The nanobody covered a patch on a CAP domain-containing protein from an unclassified Methylobacterium, where two helical stretches and the loops that followed them offered a mixture of polar side chains, hydrophobic side chains and backbone.

Target sequence, possibly one domain of the full protein: MPYSAARRLKAFAAYGLFALALAGCGTPTLIESAGPVSPVILDENAAAAAISRYRAQHGLGPVTVDAGLVTAAAFQAGNNARTGQLSHEVGGSFTARMASAGLGRSWSAENLSAGSETFDQVLARWKASPEHNKNMLIPQIRRIGIARVDAPGTRYKRFWALVMAGG

Starting nanobody (VHH), 118 residues: QVQLVESGGGLVQAGGSLRLSCAASGSTSSIDAMGWYRQAPGKQRDFLAVIRRDGSAYYADSVKGRFTISRDNAKNTAYLQMNSLKVEDTAVYYCAAKTRNNGYFSYWGQGTQVTVSS

Modelled complex:
């Protein structure tokens, strides 16, 4: 299920996260351990090219891979994989995570998803989700990082994060 | 605040040409990009072409080489020249526009029918 948060770091506006579908059998106060996790090697440049083609359809400029944003994406995908939760808040708020990584000085956004087996599938899901779609089309975004971390012991098995930032 | 009105649709023979127009009115100084989409019955709306205020354009692969988008900024009008039309080009054609501060098309016309007969 795709899950979206967008933050305008310069405005410091806090957006509430909606996690209704993930309130299943676990306790609300505990991070449930998901067992072992496996980061997945992705073709990040291919993902950036696909997002850039999509942005060009909307008259927007391209995006390129940023190593710091890949690290930030891997951090959140990993947090979600280890807990089995699709959340922007596990491991710290998006704003705090970006500030700690030295990435919090421009426009930024984060798209999350779980379950999809391929980048093409997750991209299609983000395009069909209004908030995730809006994030990918923010005019000021120039850089991205994409990561997938697998957690076979969880309901979702696969956790994706896309972190986007201005230049 | 922005209204878009398409014109130039109609019935055309396969292999023929049509030129669609999209006139923008209202708060048109905010428009950054204008584009064309189409929708056949029972199908999703398909992207065709987009043009920015500076005249740079981007096309869907399916129409590249047959369709040309252009704009006249003084008239706040975008055009779609459609050549070598095929029966599968039959659809309602929609004009769309976006502002500089928005990454997606937020203004849409009512559509104009294009029917290509064999």
């Amino acid at each position: 299920m795709p899950y979206s948060a967008a933050r305008r770091l310069k405005a410091f506006a806090a957006y509430g996260l909606f996690a209704l579908a993930l309130a299943g059998c676990g306790t609300p106060t505990l991070i449930e351990s998901a067992g072992p996790v496996s980061p997945v090697i992705l073709d990040e440049n291919a993902a950036a090219a696909a997002i850039s083609r999509y942005r060009a359809q909307h008259g927007l400029g391209p995006v390129t891979v940023d190593a710091g944003l890949v690290t930030a994406a891997a951090f959140q995908a990993g947090n979600n994989a280890r807990t089995g939760q699709l959340s922007h808040e596990v491991g710290g708020s998006f704003t705090a995570r970006m500030a700690s990584a030295g990435l919090g000085r421009s426009w930024s956004a984060e798209n999350l998803s779980a379950g999809s087996e391929t980048f093409d599938q997750v991209l299609a899901r983000w395009k069909a989700s209004p908030e995730h779609n809006k994030n990918m089309l923010i005019p000021q975004i120039r850089r991205i990082g994409i990561a997938r971390v697998d957690a076979p012991g969880t309901r979702y098995k696969r956790f994706w994060a896309l972190v986007m930032a201005g230049g | 605040q922005v209204q878009l009105v398409e014109s130039g649709g109609g019935l055309v023979q396969a292999g023929g040409s049509l030129r669609l127009s999209c006139a923008a009115s209202g708060s048109t100084s905010s428009i950054d990009a204008m584009g064309w989409y189409r929708q056949a019955p029972g199908k999703q709306r398909d992207f065709l072409a987009v043009i920015r205020r500076d005249g740079s354009a981007y096309y869907a692969d399916s129409v590249k080489g047959r369709f040309t988008i252009s704009r006249d900024n003084a008239k706040n009008t975008a055009y779609l020249q459609m050549n070598s039309l095929k029966v599968e080009d039959t659809a309602v054609y929609y004009c769309a526009a976006k502002t500089r501060n928005n990454g997606y098309f937020s203004y849409w016309g009512q559509g104009t029918q294009v029917t290509v007969s064999s």

Residues are numbered sequentially along each chain, not by an antibody scheme. On the target, one helical stretch carried R53, A56, Q57 and H58 and ran into a loop at G59 and L60. The other carried N133, K134 and L137, with P139 in a loop beyond. The nanobody's framework residue F47 and CDR2 residue V50 lay against target Q57, its Y58 in CDR2 covered target A56 and Q57, and its F105 in CDR3 rested on target H58.

Every statement about binding here comes from a computed assessment of a predicted structure, and nothing was measured. All mutations were in the nanobody, and each mutant was built from and compared with the working design, the best one up to that point.

## Mutant 1: G103M

G103M put a long hydrophobic side chain on a CDR3 glycine that lightly touched target H58, L60, L137 and P139. Predicted affinity fell sharply, and the mutation was dropped. The mutant could not be placed on the target with confidence. Glycine probably let the loop come close to both halves of the patch, leaving little room for methionine.

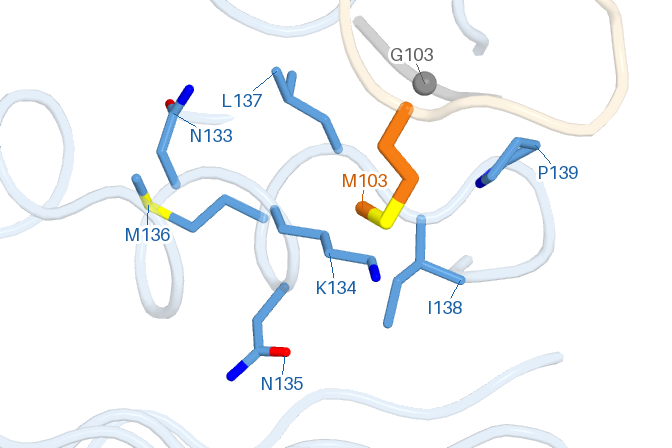
G103M, laid onto the earlier design's pose near target N133 to P139, with the old side chain in gray, the new one in orange and target residues in blue. Only one of the repeated predictions is pictured each time, with dashes for its possible hydrogen bonds; the text goes by what most predictions agree on, which may be fewer bonds.

## Mutant 2: R52Y

In CDR2, R52 grazed target G59, and R52Y exchanged its flexible, charged side chain for an aromatic one. Predicted affinity decreased, so arginine stayed. No reliable binding pose emerged. A rigid ring may have been less able than arginine to settle along the target's loop, although so faint a contact explained little.

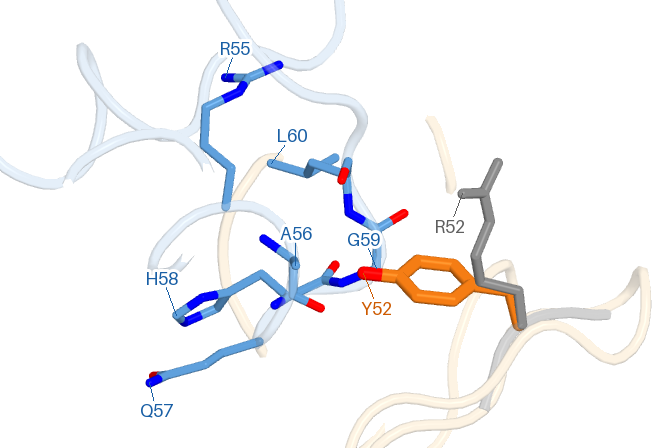
R52Y, superimposed on the earlier design's pose beside target R55 to L60.

## Mutant 3: K98H

K98H shortened a CDR3 side chain that just reached target H58 and L60. The result was a large fall in predicted affinity, and the working design was unchanged. The modelled complex became uncertain. Histidine has less reach than lysine and is mostly uncharged, and either difference could have mattered here.

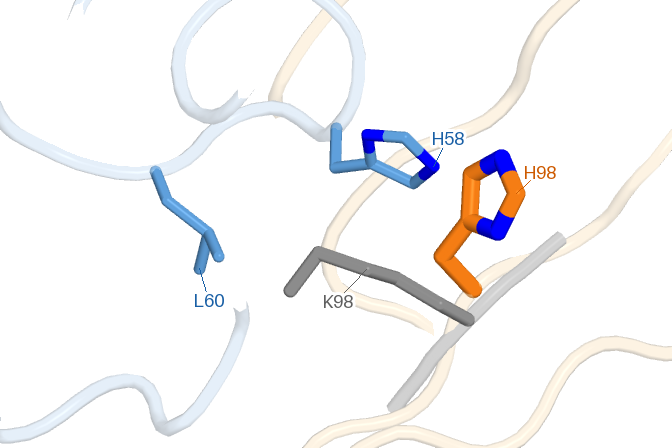
K98H, laid onto the earlier design's pose, with target H58 and L60.

## Mutant 4: G103D and F105M

Two CDR3 residues changed together. G103D added an acid to the glycine that skimmed target H58, L60, L137 and P139, while F105M replaced the ring resting on target H58. Predicted affinity decreased steeply, and neither mutation was kept. With no dependable pose, the blame could not be divided. Aspartate may have crowded a largely hydrophobic spot, and methionine may have been a poor substitute for a flat ring.

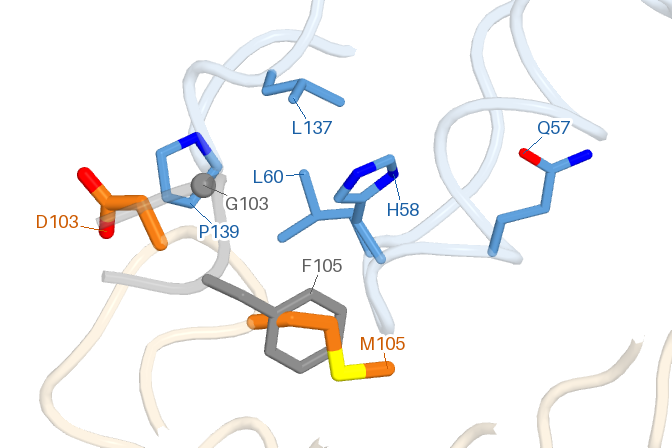
G103D and F105M with target Q57, H58, L60, L137 and P139.

## Mutant 5: D32Q

D32 in CDR1 made only glancing contact with target G59. D32Q removed its negative charge and lengthened the side chain. Predicted affinity fell a long way, and aspartate was retained. The mutant's position on the target was unresolved. The original contact did not explain so large a loss; aspartate may have helped to organize the nanobody's own loops.

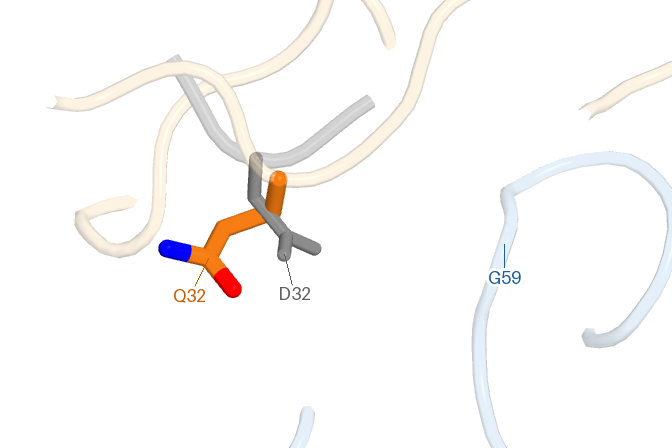
D32Q beside target G59.

## Mutant 6: Y104R

Y104R replaced a CDR3 tyrosine that sat loosely against target H58, K134 and L137. Predicted affinity rose substantially, and this mutant became the working design. R104 packed against target L137, which tyrosine had only brushed. The likely advantage was the aliphatic stem of arginine, which could fit against leucine more readily than a broad ring. Its charge was an unlikely source of the gain, since nearby target K134 was also positive.

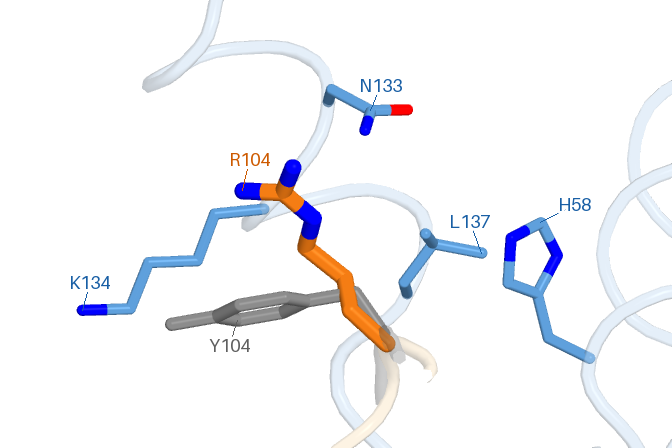
Y104R with target H58, N133, K134 and L137.

## Mutant 7: R100Y

R100 in CDR3 had just a marginal contact with target P139, and R100Y put a neutral ring in its place. A large decrease in predicted affinity followed, so the mutation was set aside. Y100 touched P139 as lightly as arginine had, and the contacts gave no reason for the loss.

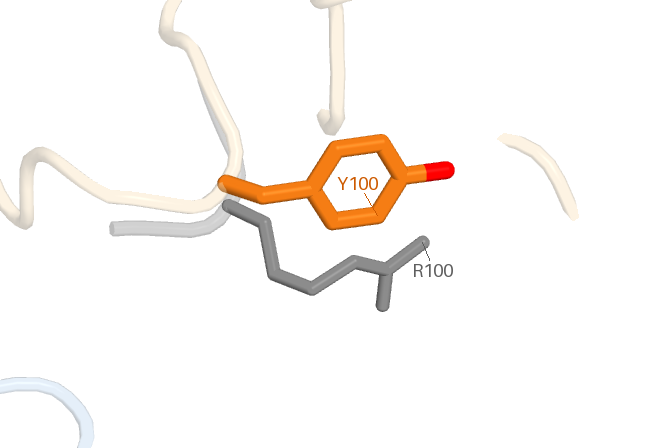
R100Y, with no target residue close enough to be drawn.

## Mutant 8: K98R

In the working design, K98 now lay against target H58. K98R kept the positive charge but presented it on a longer side chain with more hydrogen-bond donors. Predicted affinity increased, and the mutation was carried forward with R104.

R98 formed hydrogen bonds to the backbone of target H58 and G59 and packed against H58 and L60. Elsewhere, nanobody V50 gained contact with target G59, and R104 with target K134. Backbone carbonyls at the end of a helix often lack partners, and a guanidinium group can serve more than one. That would fit the order seen at this position, with arginine ahead of lysine and the shorter histidine behind it.

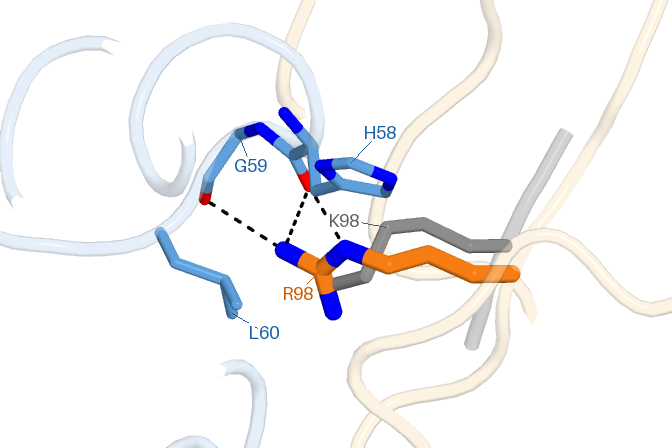
K98R with target H58, G59 and L60.

## Mutant 9: Y58Q

Y58Q exchanged the nanobody's CDR2 tyrosine, which covered target A56 and Q57, for a smaller polar residue. Predicted affinity fell heavily, and tyrosine was kept. The prediction no longer settled on a convincing complex. The ring had probably supplied a broad face against the helix that glutamine could not reproduce.

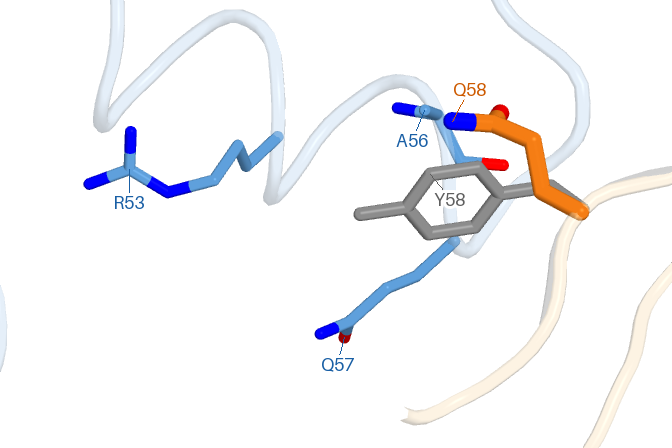
Y58Q, overlaid on the earlier design's pose near target R53, A56 and Q57.

## Mutant 10: R100Y with R98 in place

R100Y was tested again, now in the design carrying R98 and R104, where R100 still only grazed target P139. Predicted affinity decreased greatly, leaving the working design as it was. Y100 had no consistent contact with the target, and nanobody R98 lost its packing against target H58. This suggested an indirect effect on the CDR3 loop, without establishing the cause of the decrease.

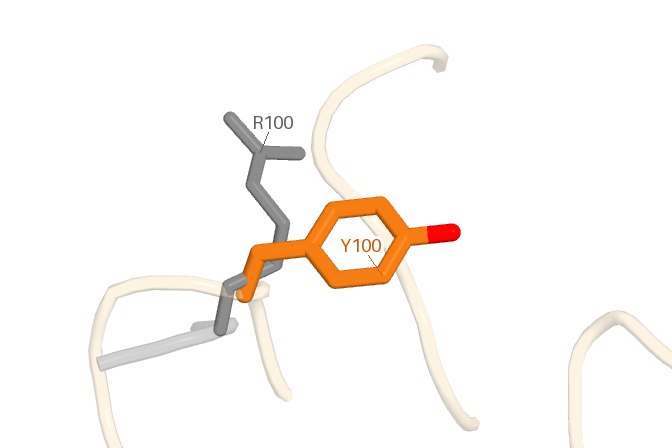
R100Y in the design carrying R98, with no target residue near enough to appear.

## Mutant 11: F105L

F105L kept a hydrophobic side chain at the CDR3 position resting on target H58 but removed the aromatic ring. There was a steep fall in predicted affinity, and the mutation was discarded. No trustworthy pose was found. Hydrophobicity alone seemed insufficient, perhaps because branched leucine could not match the flat face that phenylalanine offered to histidine.

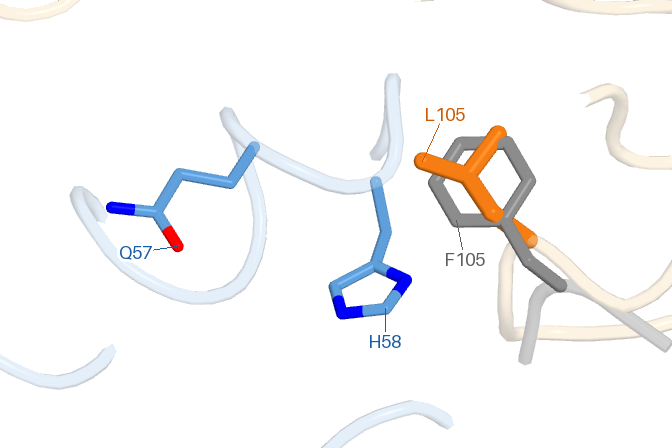
F105L with target Q57 and H58.

## Mutant 12: R100Y and R104V

This mutant combined R100Y, at the light contact with target P139, with R104V. R104 had packed against target K134 and L137, holding its positive charge close to that of the lysine. Predicted affinity rose, and the double mutant became the working design.

V104 preserved both packing contacts without the like charge, while Y100 only brushed P139. The backbone of nanobody G103 gained hydrogen bonds to target H58 and to the backbone of target L137. R98 again lost its packing on H58, so that loss alone could not explain mutant 10.

The two mutants differed only at position 104, which showed that valine was strongly favored over arginine when Y100 was present. A compact aliphatic group probably relieved repulsion and let the loop lie closer. Whether Y100 contributed anything was unknown, because R104V was never tested without it.

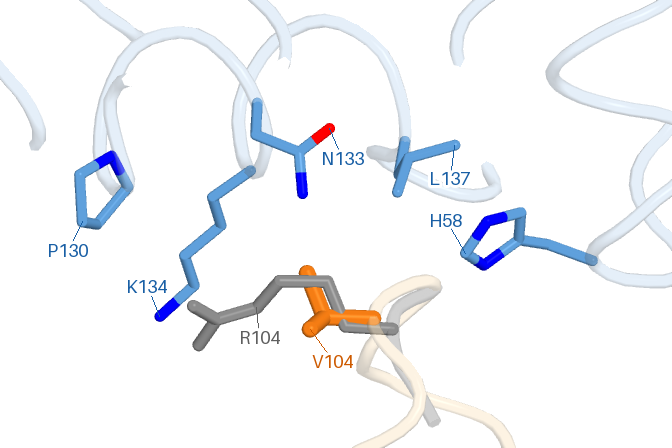
R104V with target H58, P130, N133, K134 and L137.

## Mutant 13: V50I

V50 in CDR2 sat against target Q57 and G59, and V50I enlarged it by one carbon. Predicted affinity decreased sharply, so valine remained. The mutant lacked a well-defined pose. Valine may already have filled the available space, so that even a small addition pushed the surfaces apart.

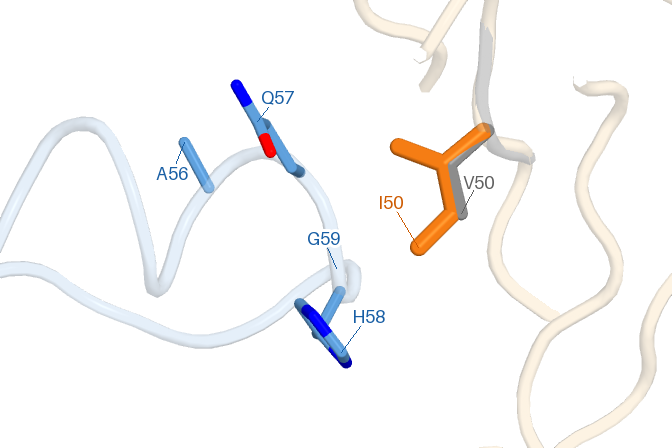
V50I, laid onto the earlier design's pose beside target A56, Q57, H58 and G59.

## Mutant 14: R52K

By this stage, nanobody R52 packed against target G59. R52K conserved its charge while removing the guanidinium group. Predicted affinity fell by a wide margin, and arginine was retained. The placement of the nanobody again became doubtful. Since neither tyrosine nor lysine had served here, the combination of reach and a flat, charged tip probably mattered more than flatness or charge alone.

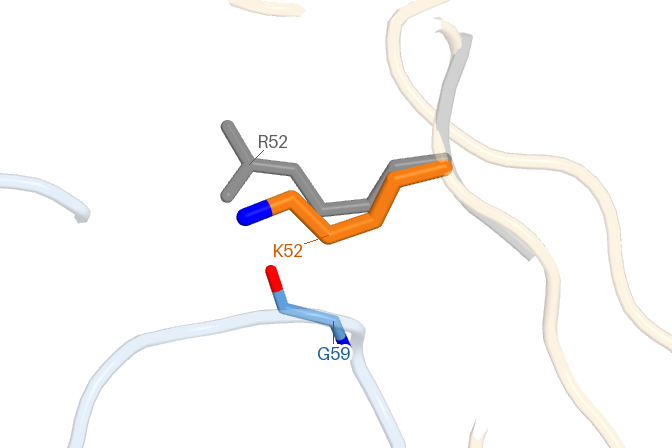
R52K, superimposed on the earlier design's pose next to target G59.

## Mutant 15: F105H

F105H offered target H58 a smaller, more polar ring than the phenylalanine that had rested on it. The decrease in predicted affinity was large, and the mutation was not adopted. H105 made no lasting contact with the target, and although nanobody R98 regained its packing on H58, this did not compensate. Together with the leucine result, this suggested a need for a side chain that was both aromatic and hydrophobic.

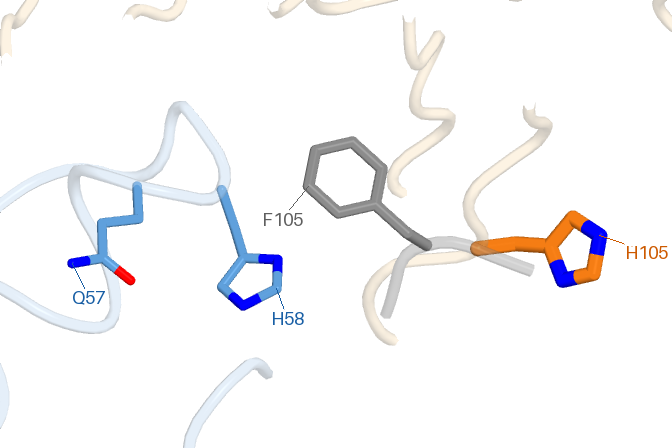
F105H with target Q57 and H58.

## What the predictions favored

The best design was mutant 12, which differed from the start by K98R, R100Y and Y104V, all in CDR3. Its predicted affinity was far higher than that of the starting nanobody, and its interface was modelled with confidence.

Final sequence: QVQLVESGGGLVQAGGSLRLSCAASGSTSSIDAMGWYRQAPGKQRDFLAVIRRDGSAYYADSVKGRFTISRDNAKNTAYLQMNSLKVEDTAVYYCAARTYNNGVFSYWGQGTQVTVSS

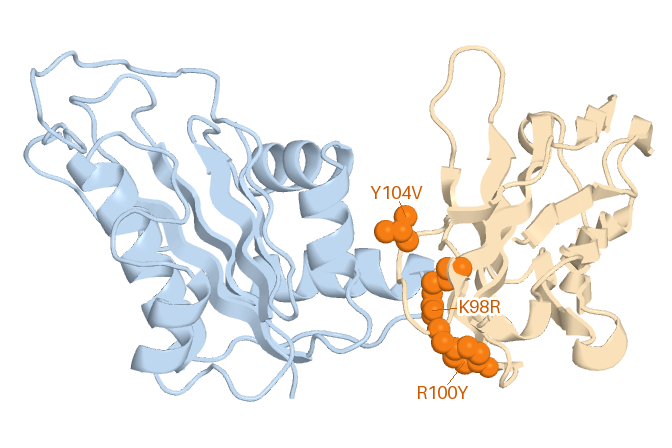
The whole final complex, with the target in pale blue, the nanobody in pale orange and the side chains that differ from the start as orange spheres.

Around target A56 to L60, the predictions favored close packing and hydrogen bonds to the backbone. On the nanobody, this meant aromatic Y58 over target A56 and Q57, small V50 against Q57 and G59, R52 along G59, and hydrophobic, aromatic F105 on H58. R98 supplied donors to the backbone of target H58 and G59 and packed on L60. Nanobody F47 also lay on target Q57 but was never varied, and D32 was preferred to glutamine for reasons the contacts left unclear.

Around target K134 and L137, the predictions favored a compact aliphatic residue at nanobody position 104, next to a glycine at 103 whose backbone could bond to target H58 and L137. Tyrosine at 100 was accepted only in company with V104. The changes to avoid were added bulk at nanobody positions 50 and 103, loss of the rings at 58 and 105, a polar ring at 105, replacement of arginine at 52 or 98, and probably a positive charge beside target K134.